Q: How can a small binder cover exposed hydrophobic side chains while accommodating the charges among them?

A: That is the problem posed by this site on a STAS domain-containing protein from Cognatishimia. All structures and outcomes here are computed, not measured.

Q: The target sequence is: MPRILYNLPEHNVLFARCFGQVSPDDVIDWHLDSQITQTAKFGFLTVIDLSEVTGTDMTFDDLNSIHARLVRHYGPRRQKLTIFLYAPDDLTFGMTRILQSMSTMTDHVNVQVFRDCEALNSILPEVGKSLCELRTSLHENC

The starting minibinder is: GKLDFDDIDAFKKELRKRFKEEMAKKHGLTPAEGDRIFDVAYKMFKRSPSFDPNNPEHMQQMFDAVVN

Here is the predicted structure of the unmutated complex.
């Protein structure tokens, strides 16, 4: 799965833009094996822009496996993973709602899904920008 | 009345209708968006060996996973 990663250390945020087809191996392996997540401070936030995703071969069982791997990683570390998913399209919204529902079953993984990119400012007031503004700023710096 | 497999198609039609209503209430979606999201969810669940589309409890679990 094509993606662009931005580490925003001043805000303790990892931002990812994803494109095209999403598969189970793409989602979890980059997150858990990423050098960025290995060096991130406790309580960092992951923000994933799915607006350019066009398809997926993931199943419900794949989402279940992804959730279980996240719990297995963060549970023993007594860390809470927080993931904000921007999913404006019906495909990505349906997929991410299922993952969000799974995350309510434990305290180790918190998944929040948004169809409106203006919502990020209300969740991350210390950043002072909406997801829409953050996306625009990152495009201009590329 | 008893539930049987003839009732499962009626159950699925009613579930889709309720899904669209709840998605409009909770997430502000149009009926067309609700239909498409129902189809997305159904495809993802149907591909899983653990999911039985003829089991009303499984269909309800799919509904709850997306709506709630």
């Amino acid at each position: 799965m094509p993606r662009i990663l931005y580490n925003l250390p001043e805000h303790n945020v990892l931002f990812a833009r994803c494109f095209g087809q999403v598969s189970p191996d793409d989602v979890i392996d980059w997150h858990l094996d990423s050098q960025i997540t290995q060096t991130a401070k406790f309580g960092f936030l992951t923000v994933i822009d799915l607006s350019e995703v066009t398809g997926t071969d993931m199943t419900f069982d794949d989402l279940n496996s992804i959730h279980a791997r996240l719990v297995r990683h963060y549970g023993p570390r007594r860390q809470k993973l927080t993931i904000f998913l921007y999913a404006p399209d019906d495909l990505t919204f349906g997929m991410t709602r299922i993952l969000q529902s799974m995350s309510t079953m434990t305290d180790h993984v918190n998944v929040q899904v948004f169809r409106d990119c203006e919502a990020l400012n209300s969740i991350l007031p210390e950043v002072g920008k909406s997801l829409c503004e953050l996306r625009t700023s990152l495009h201009e710096n590329c | 009345g008893k539930l049987d497999f003839d009732d499962i198609d009626a159950f699925k039609k009613e579930l889709r209708k309720r899904f669209k209503e709840e998605m409009a209430k909770k997430h502000g979606l149009t009926p067309a968006e609700g239909d498409r999201i129902f189809d997305v969810a159904y495809k993802m669940f149907k591909r899983s060996p653990s999911f039985d589309p003829n089991n009303p409890e499984h269909m309800q679990q799919m509904f709850d996973a997306v709506v709630n």

Binder residues Ala41, in helix 2, and Pro53, in a loop, have no steady target contact. How does A41V with P53I compare with the start?

A: It is predicted to bind better and becomes the working design. Val41 packs against the target's Gly94 and Ile98, probably filling space beside the glycine. Ile53 makes no steady contact, though neither edit is tested alone.

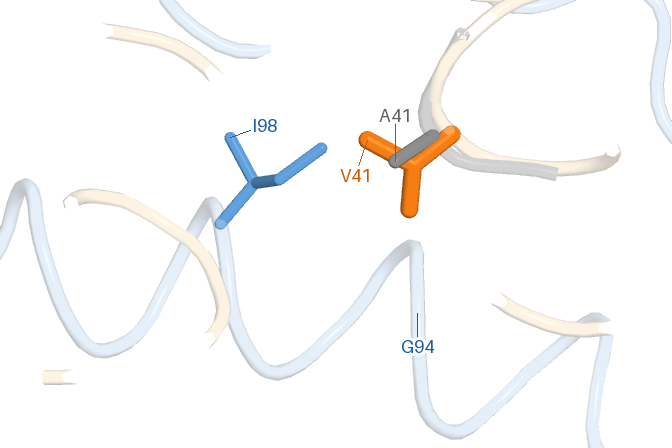
A41V beside target Gly94 and Ile98, with the old side chain gray, the new one orange and target residues blue. Here and below, any dashes link polar atoms that lie close in one sampled model; some don't hold up in repeat predictions, and the text doesn't count them.

Q: Arg36 in helix 2 forms a salt bridge with target Asp90, and loop residue Ser50 hydrogen-bonds to target Asp61. Do R36Q and S50T compromise binding?

A: Yes, predicted binding suffers. Neutral Gln36 touches Asp90 without the salt bridge, and Thr50 keeps a hydrogen bond to Asp61 but loses the backbone one. Either loss could matter.

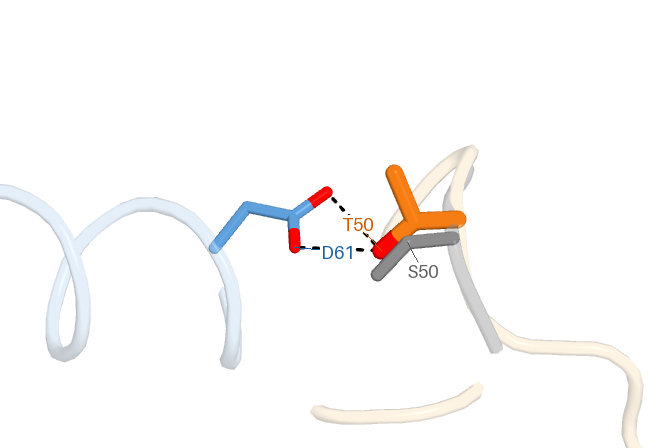
S50T with target Asp61.

Q: R36I also replaces that arginine, while N68E changes the last residue, which grazes target Arg97. Does this variant retain, exceed or fall short of the working design's binding?

A: It is predicted to fall short. The pose shifts, with Ile36 against target Asp90 and Phe93, and Glu68 against target Met105. The added packing apparently cannot replace the charge pair.

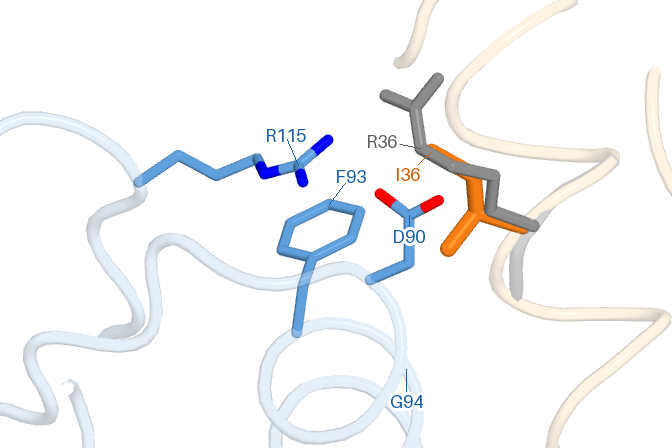
R36I with target Asp90, Phe93, Gly94 and Arg115, the old binder laid onto the new pose.

Q: Loop residue Leu29 rests on target Phe93 and Arg115, and Arg47 in helix 2 brushes the target around Thr59. How does L29A with R36I and R47H compare?

A: Modelled binding is worse. Ala29 loses its contacts, His47 only grazes Thr59, and the bridge to Asp90 is gone, as is binder Glu33's to Arg115. Every variant lacking Arg36 falls back, suggesting its charge matters.

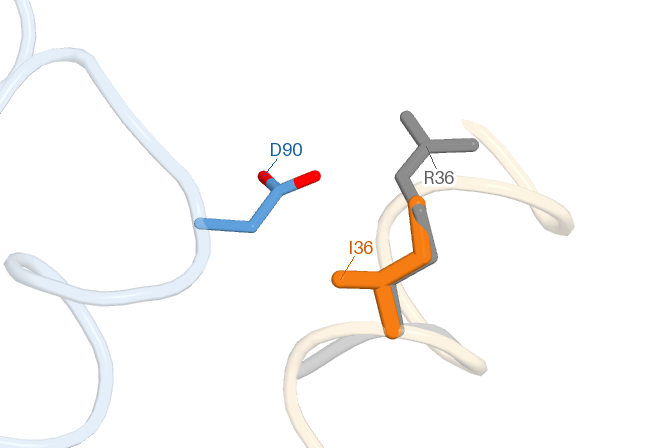
R36I with target Asp90.

Q: Loop residue Ser48 hydrogen-bonds to the backbone of target Phe60 and Asp61. Does S48D, with L29V at the Phe93 contact, compromise binding?

A: Yes, severely, in the prediction. Asp48 loses those bonds and puts a negative charge near Asp61, and repulsion may explain why binder Met44 and Ser50 also lose hydrogen bonds. Val29 no longer reaches Phe93.

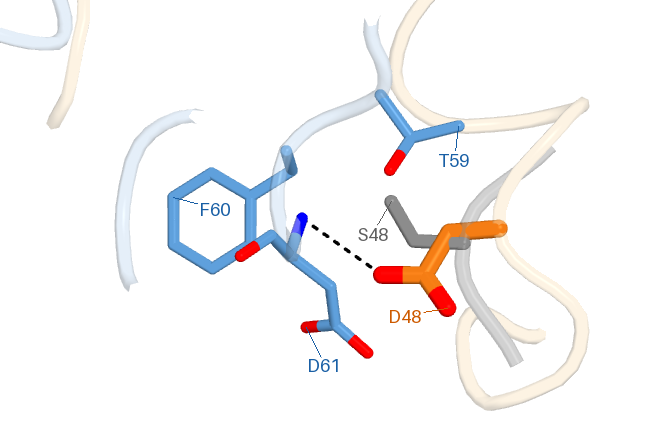
S48D with target Thr59, Phe60 and Asp61.

Q: Met23 in helix 1 lies on target Phe93, and Val66 in helix 3 contacts target Arg97 and Ile98. Where do M23A and V66Y leave binding?

A: Short of the working design, as computed. Ala23 loses Phe93, and Tyr66 keeps Arg97 but loses Ile98. Reduced hydrophobic cover is a plausible cause.

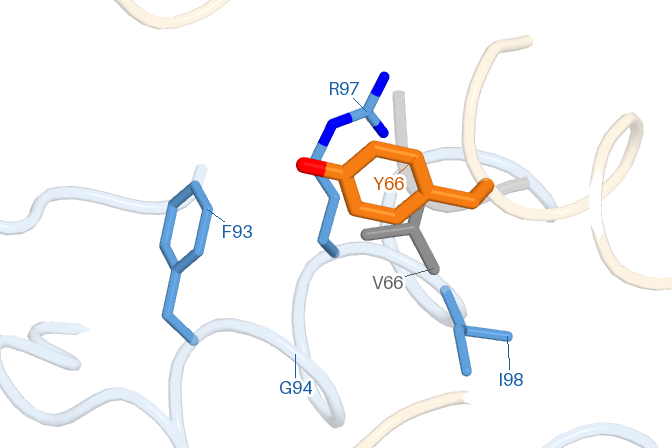
V66Y with target Phe93, Gly94, Arg97 and Ile98.

Q: L29F alters the contact with target Phe93 and Arg115, V41A the one with Gly94 and Ile98, and P56K a helix 3 position without steady contact. How does this compare?

A: It is predicted to bind far worse. Phe29 keeps both partners and Lys56 gains none, but Ala41 loses its packing and binder Ile37 leaves Phe93. That fits a role for Val41 without isolating it.

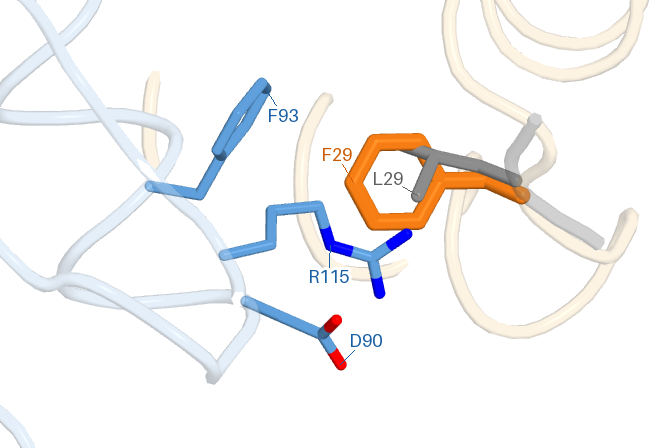
L29F with target Asp90, Phe93 and Arg115.

Q: Met44 in helix 2 packs against target Met58, Thr59, Leu63 and Met95, and Arg47 brushes Thr59. Do M44F and R47D compromise binding?

A: No, predicted binding is about the same, and the working design stays. Phe44 keeps the backbone hydrogen bond to target Phe60 and also reaches Thr56, Leu91 and Ile98, while Asp47 remains peripheral. The hydrophobic patch seems to accept a ring, though binder Val41 loses Ile98.

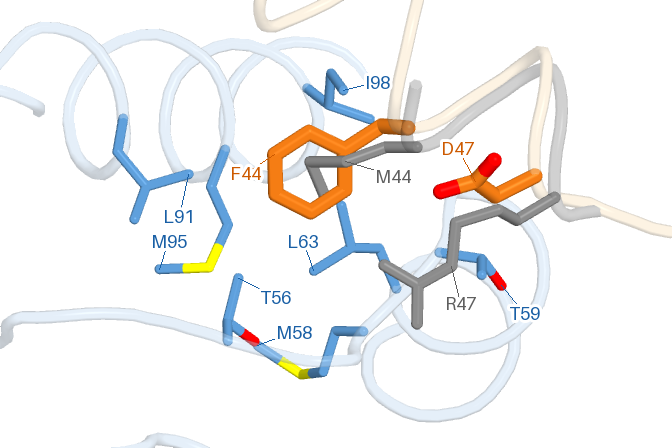
M44F and R47D with target Thr56, Met58, Thr59, Leu63, Leu91, Met95 and Ile98.

Q: In helix 2, Glu33 pairs with target Arg115 but lies near Asp90, and Phe45 packs on target Phe60 and Ile98. Where do E33I and F45Y leave binding?

A: The prediction retains it, without a gain. Tyr45 preserves the aromatic packing. Ile33 gives up both an attraction and a repulsion, which may cancel.

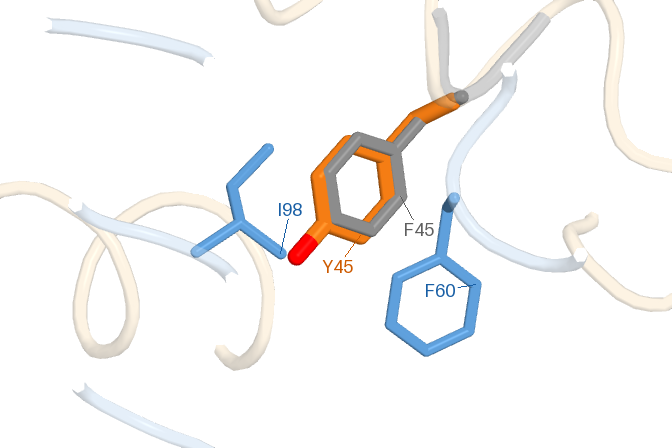
F45Y with target Phe60 and Ile98.

Q: Met23 covers target Phe93, and loop residue Pro49 grazes target Asp61. How does M23S with P49R compare?

A: It is expected to bind worse. Arg49 gains a backbone hydrogen bond to Asp61, but Ser23 loses Phe93. As with alanine, position 23 may simply be too short.

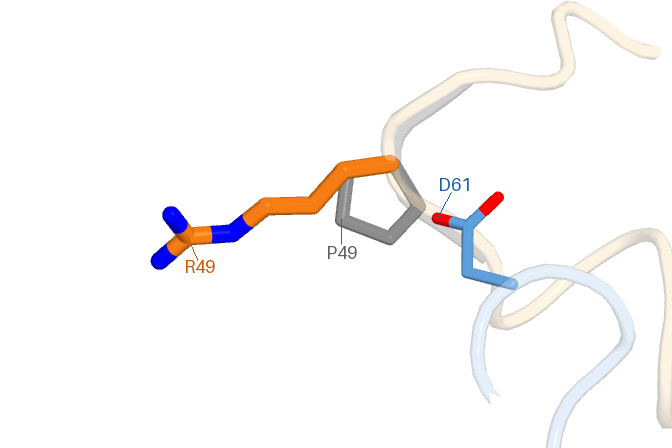
P49R with target Asp61.

Q: P49K replaces the same proline, and A65I changes a helix 3 residue that skims target Arg97, Ile98 and Ser101. Do they compromise binding?

A: They don't; they strengthen it in the prediction, and both enter the working design. Lys49 offers Asp61 a backbone NH, which proline lacks. Ile65 packs on target Phe60 and Ile98, and its backbone bonds to Ser101. Arg49 made the same bond in a weaker variant, so the packing may be important, but credit cannot be divided.

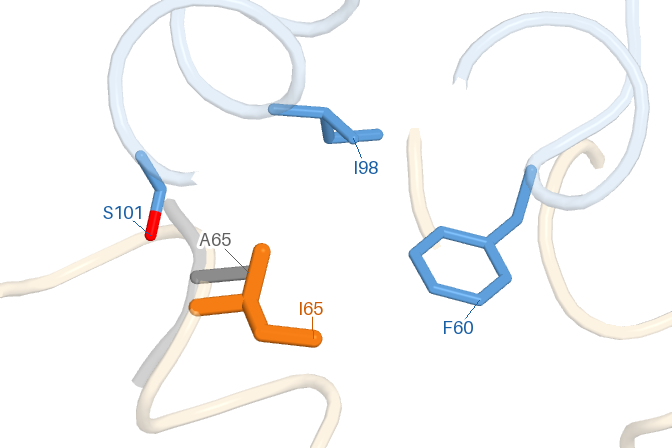
A65I with target Phe60, Ile98 and Ser101.

Q: His27 in helix 1 touches target Phe93 and Arg97, and Met44 sits against Leu63 and Met95. Does H27E with M44F retain, exceed or fall short?

A: It retains predicted binding and is not kept. Glu27 forms a salt bridge with Arg97 and Phe44 again spreads wider, but binder Met23 and Leu29 leave Phe93, perhaps offsetting the gains.

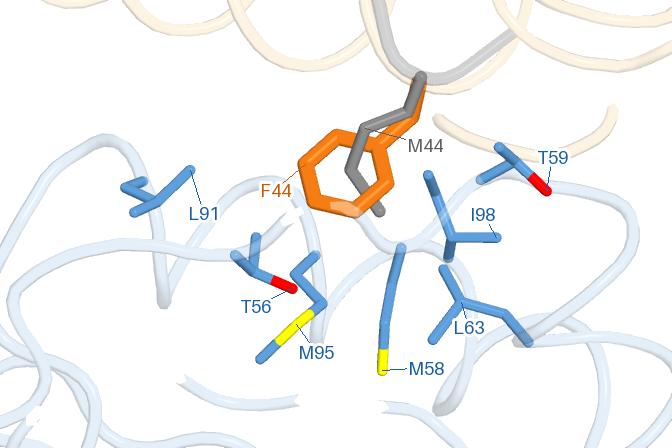
M44F with target Thr56, Met58, Thr59, Leu63, Leu91, Met95 and Ile98.

Q: Phe45 lies against target Phe60 and Ile98, and Asn68 grazes target Arg97. How does F45R with N68D compare?

A: Computed binding is far worse. Arg45 touches Phe60 but loses Ile98, while Asp68 still only grazes Arg97. Since tyrosine was tolerated at 45, the likely problem is trading a ring for a charge on a hydrophobic surface.

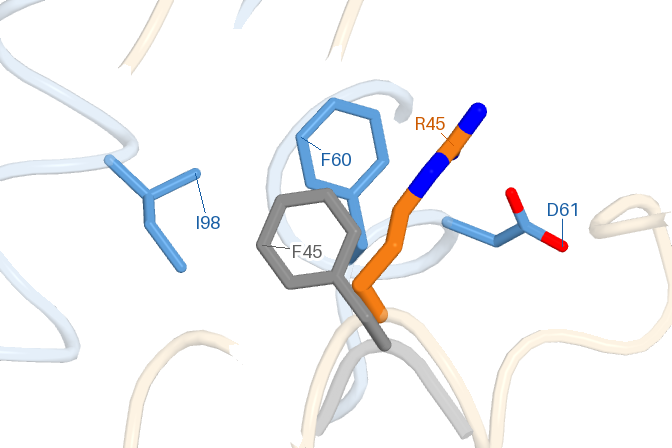
F45R with target Phe60, Asp61 and Ile98.

Q: His27 contacts target Phe93 and Arg97, and Val67 in helix 3 just brushes Arg97. Do H27I and V67W compromise binding?

A: Yes, predicted binding drops. Ile27 keeps only Phe93, and Trp67 finds no steady contact. Binder Lys26 now lies near Arg97, so repulsion may contribute.

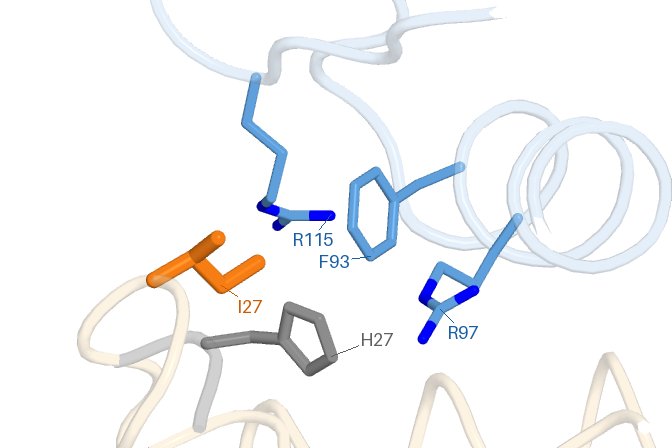
H27I with target Phe93, Arg97 and Arg115.

Q: Phe19, Glu22 and Lys26 in helix 1 have no steady target contact. Where do F19Y, E22L and K26E leave binding?

A: It is predicted to exceed the working design's, and all are carried forward. Glu26 forms a salt bridge with target Arg97, which Tyr19 and Leu22 lightly touch. Binder Met23 gains Arg97, Met44 gains Ile98 and Gln61 gains Phe60. The charge reversal is a likely contributor, although Glu27's bridge brought no net gain.

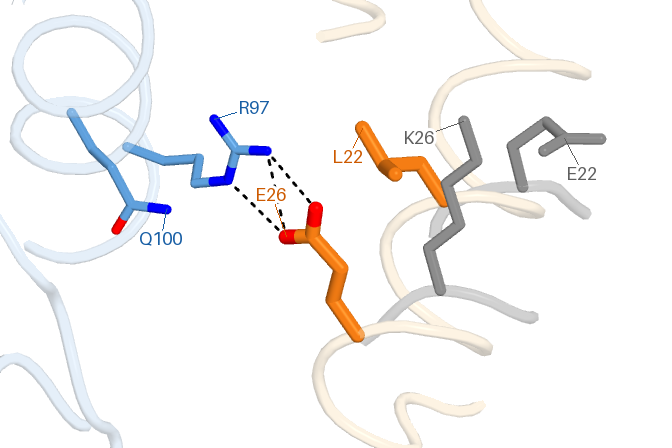
K26E and E22L with target Arg97 and Gln100.

Q: Val40 in helix 2 packs on target Leu91, Arg47 grazes Thr59, and Ser50 hydrogen-bonds to Asp61. How does V40W with R47F and S50N compare?

A: It is predicted to bind comparably and is not kept. Trp40 adds contact with target Asp90, Phe47 stays peripheral, and Asn50 keeps the backbone bond to Asp61 but not the side-chain one. Small gains and losses may balance.

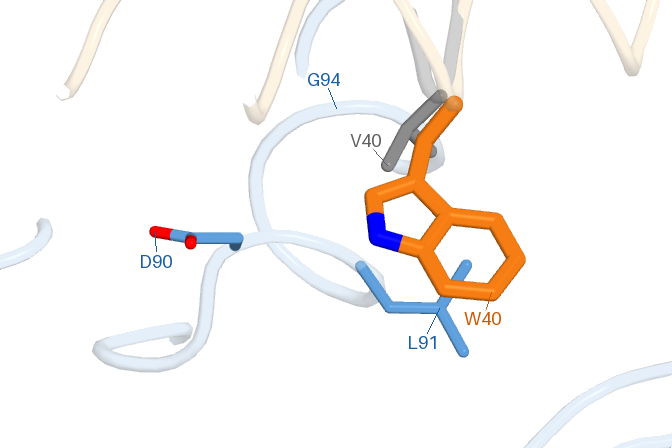
V40W with target Asp90, Leu91 and Gly94.

Q: Which design is best overall?

A: The one carrying F19Y, E22L, K26E, A41V, P49K, P53I and A65I, predicted to bind far better than the start, with a confidently modelled interface.

Its sequence is: GKLDFDDIDAFKKELRKRYKELMAKEHGLTPAEGDRIFDVVYKMFKRSKSFDINNPEHMQQMFDIVVN

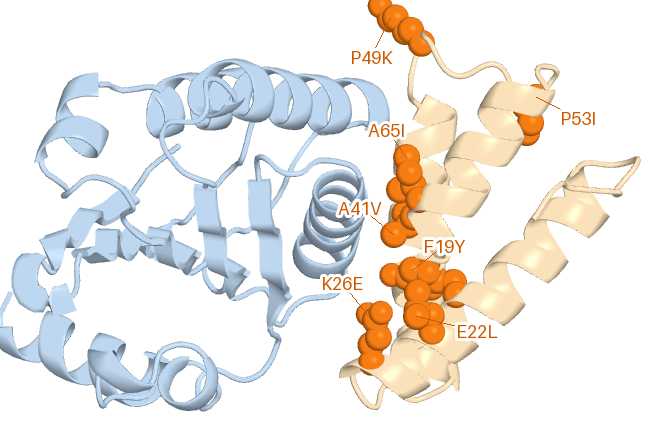
The final complex, with the target pale blue, the binder pale orange and side chains that differ from the start as orange spheres.

Q: What does this target want from a binder?

A: The predictions favor hydrophobic cover over the target's Phe60, Gly94, Met95 and Ile98: valine at binder position 41, methionine or phenylalanine at 44, an aromatic ring at 45 and isoleucine at 65. Long nonpolar side chains suit 23 and 29, beside target Phe93 and Arg115.

Around that core, they favor binder Arg36 opposite target Asp90, binder Glu26 opposite target Arg97, and a loop that hydrogen-bonds around target Asp61 through serines at 48 and 50 and a backbone NH at 49.

They argue against an acid at 48, a positive charge at 45, losing the charge at 36, or shrinking 23, 29 or 41. Extra bulk at 40 or 44 brings no evident gain. Because the edits come in groups, each single-position preference remains an inference.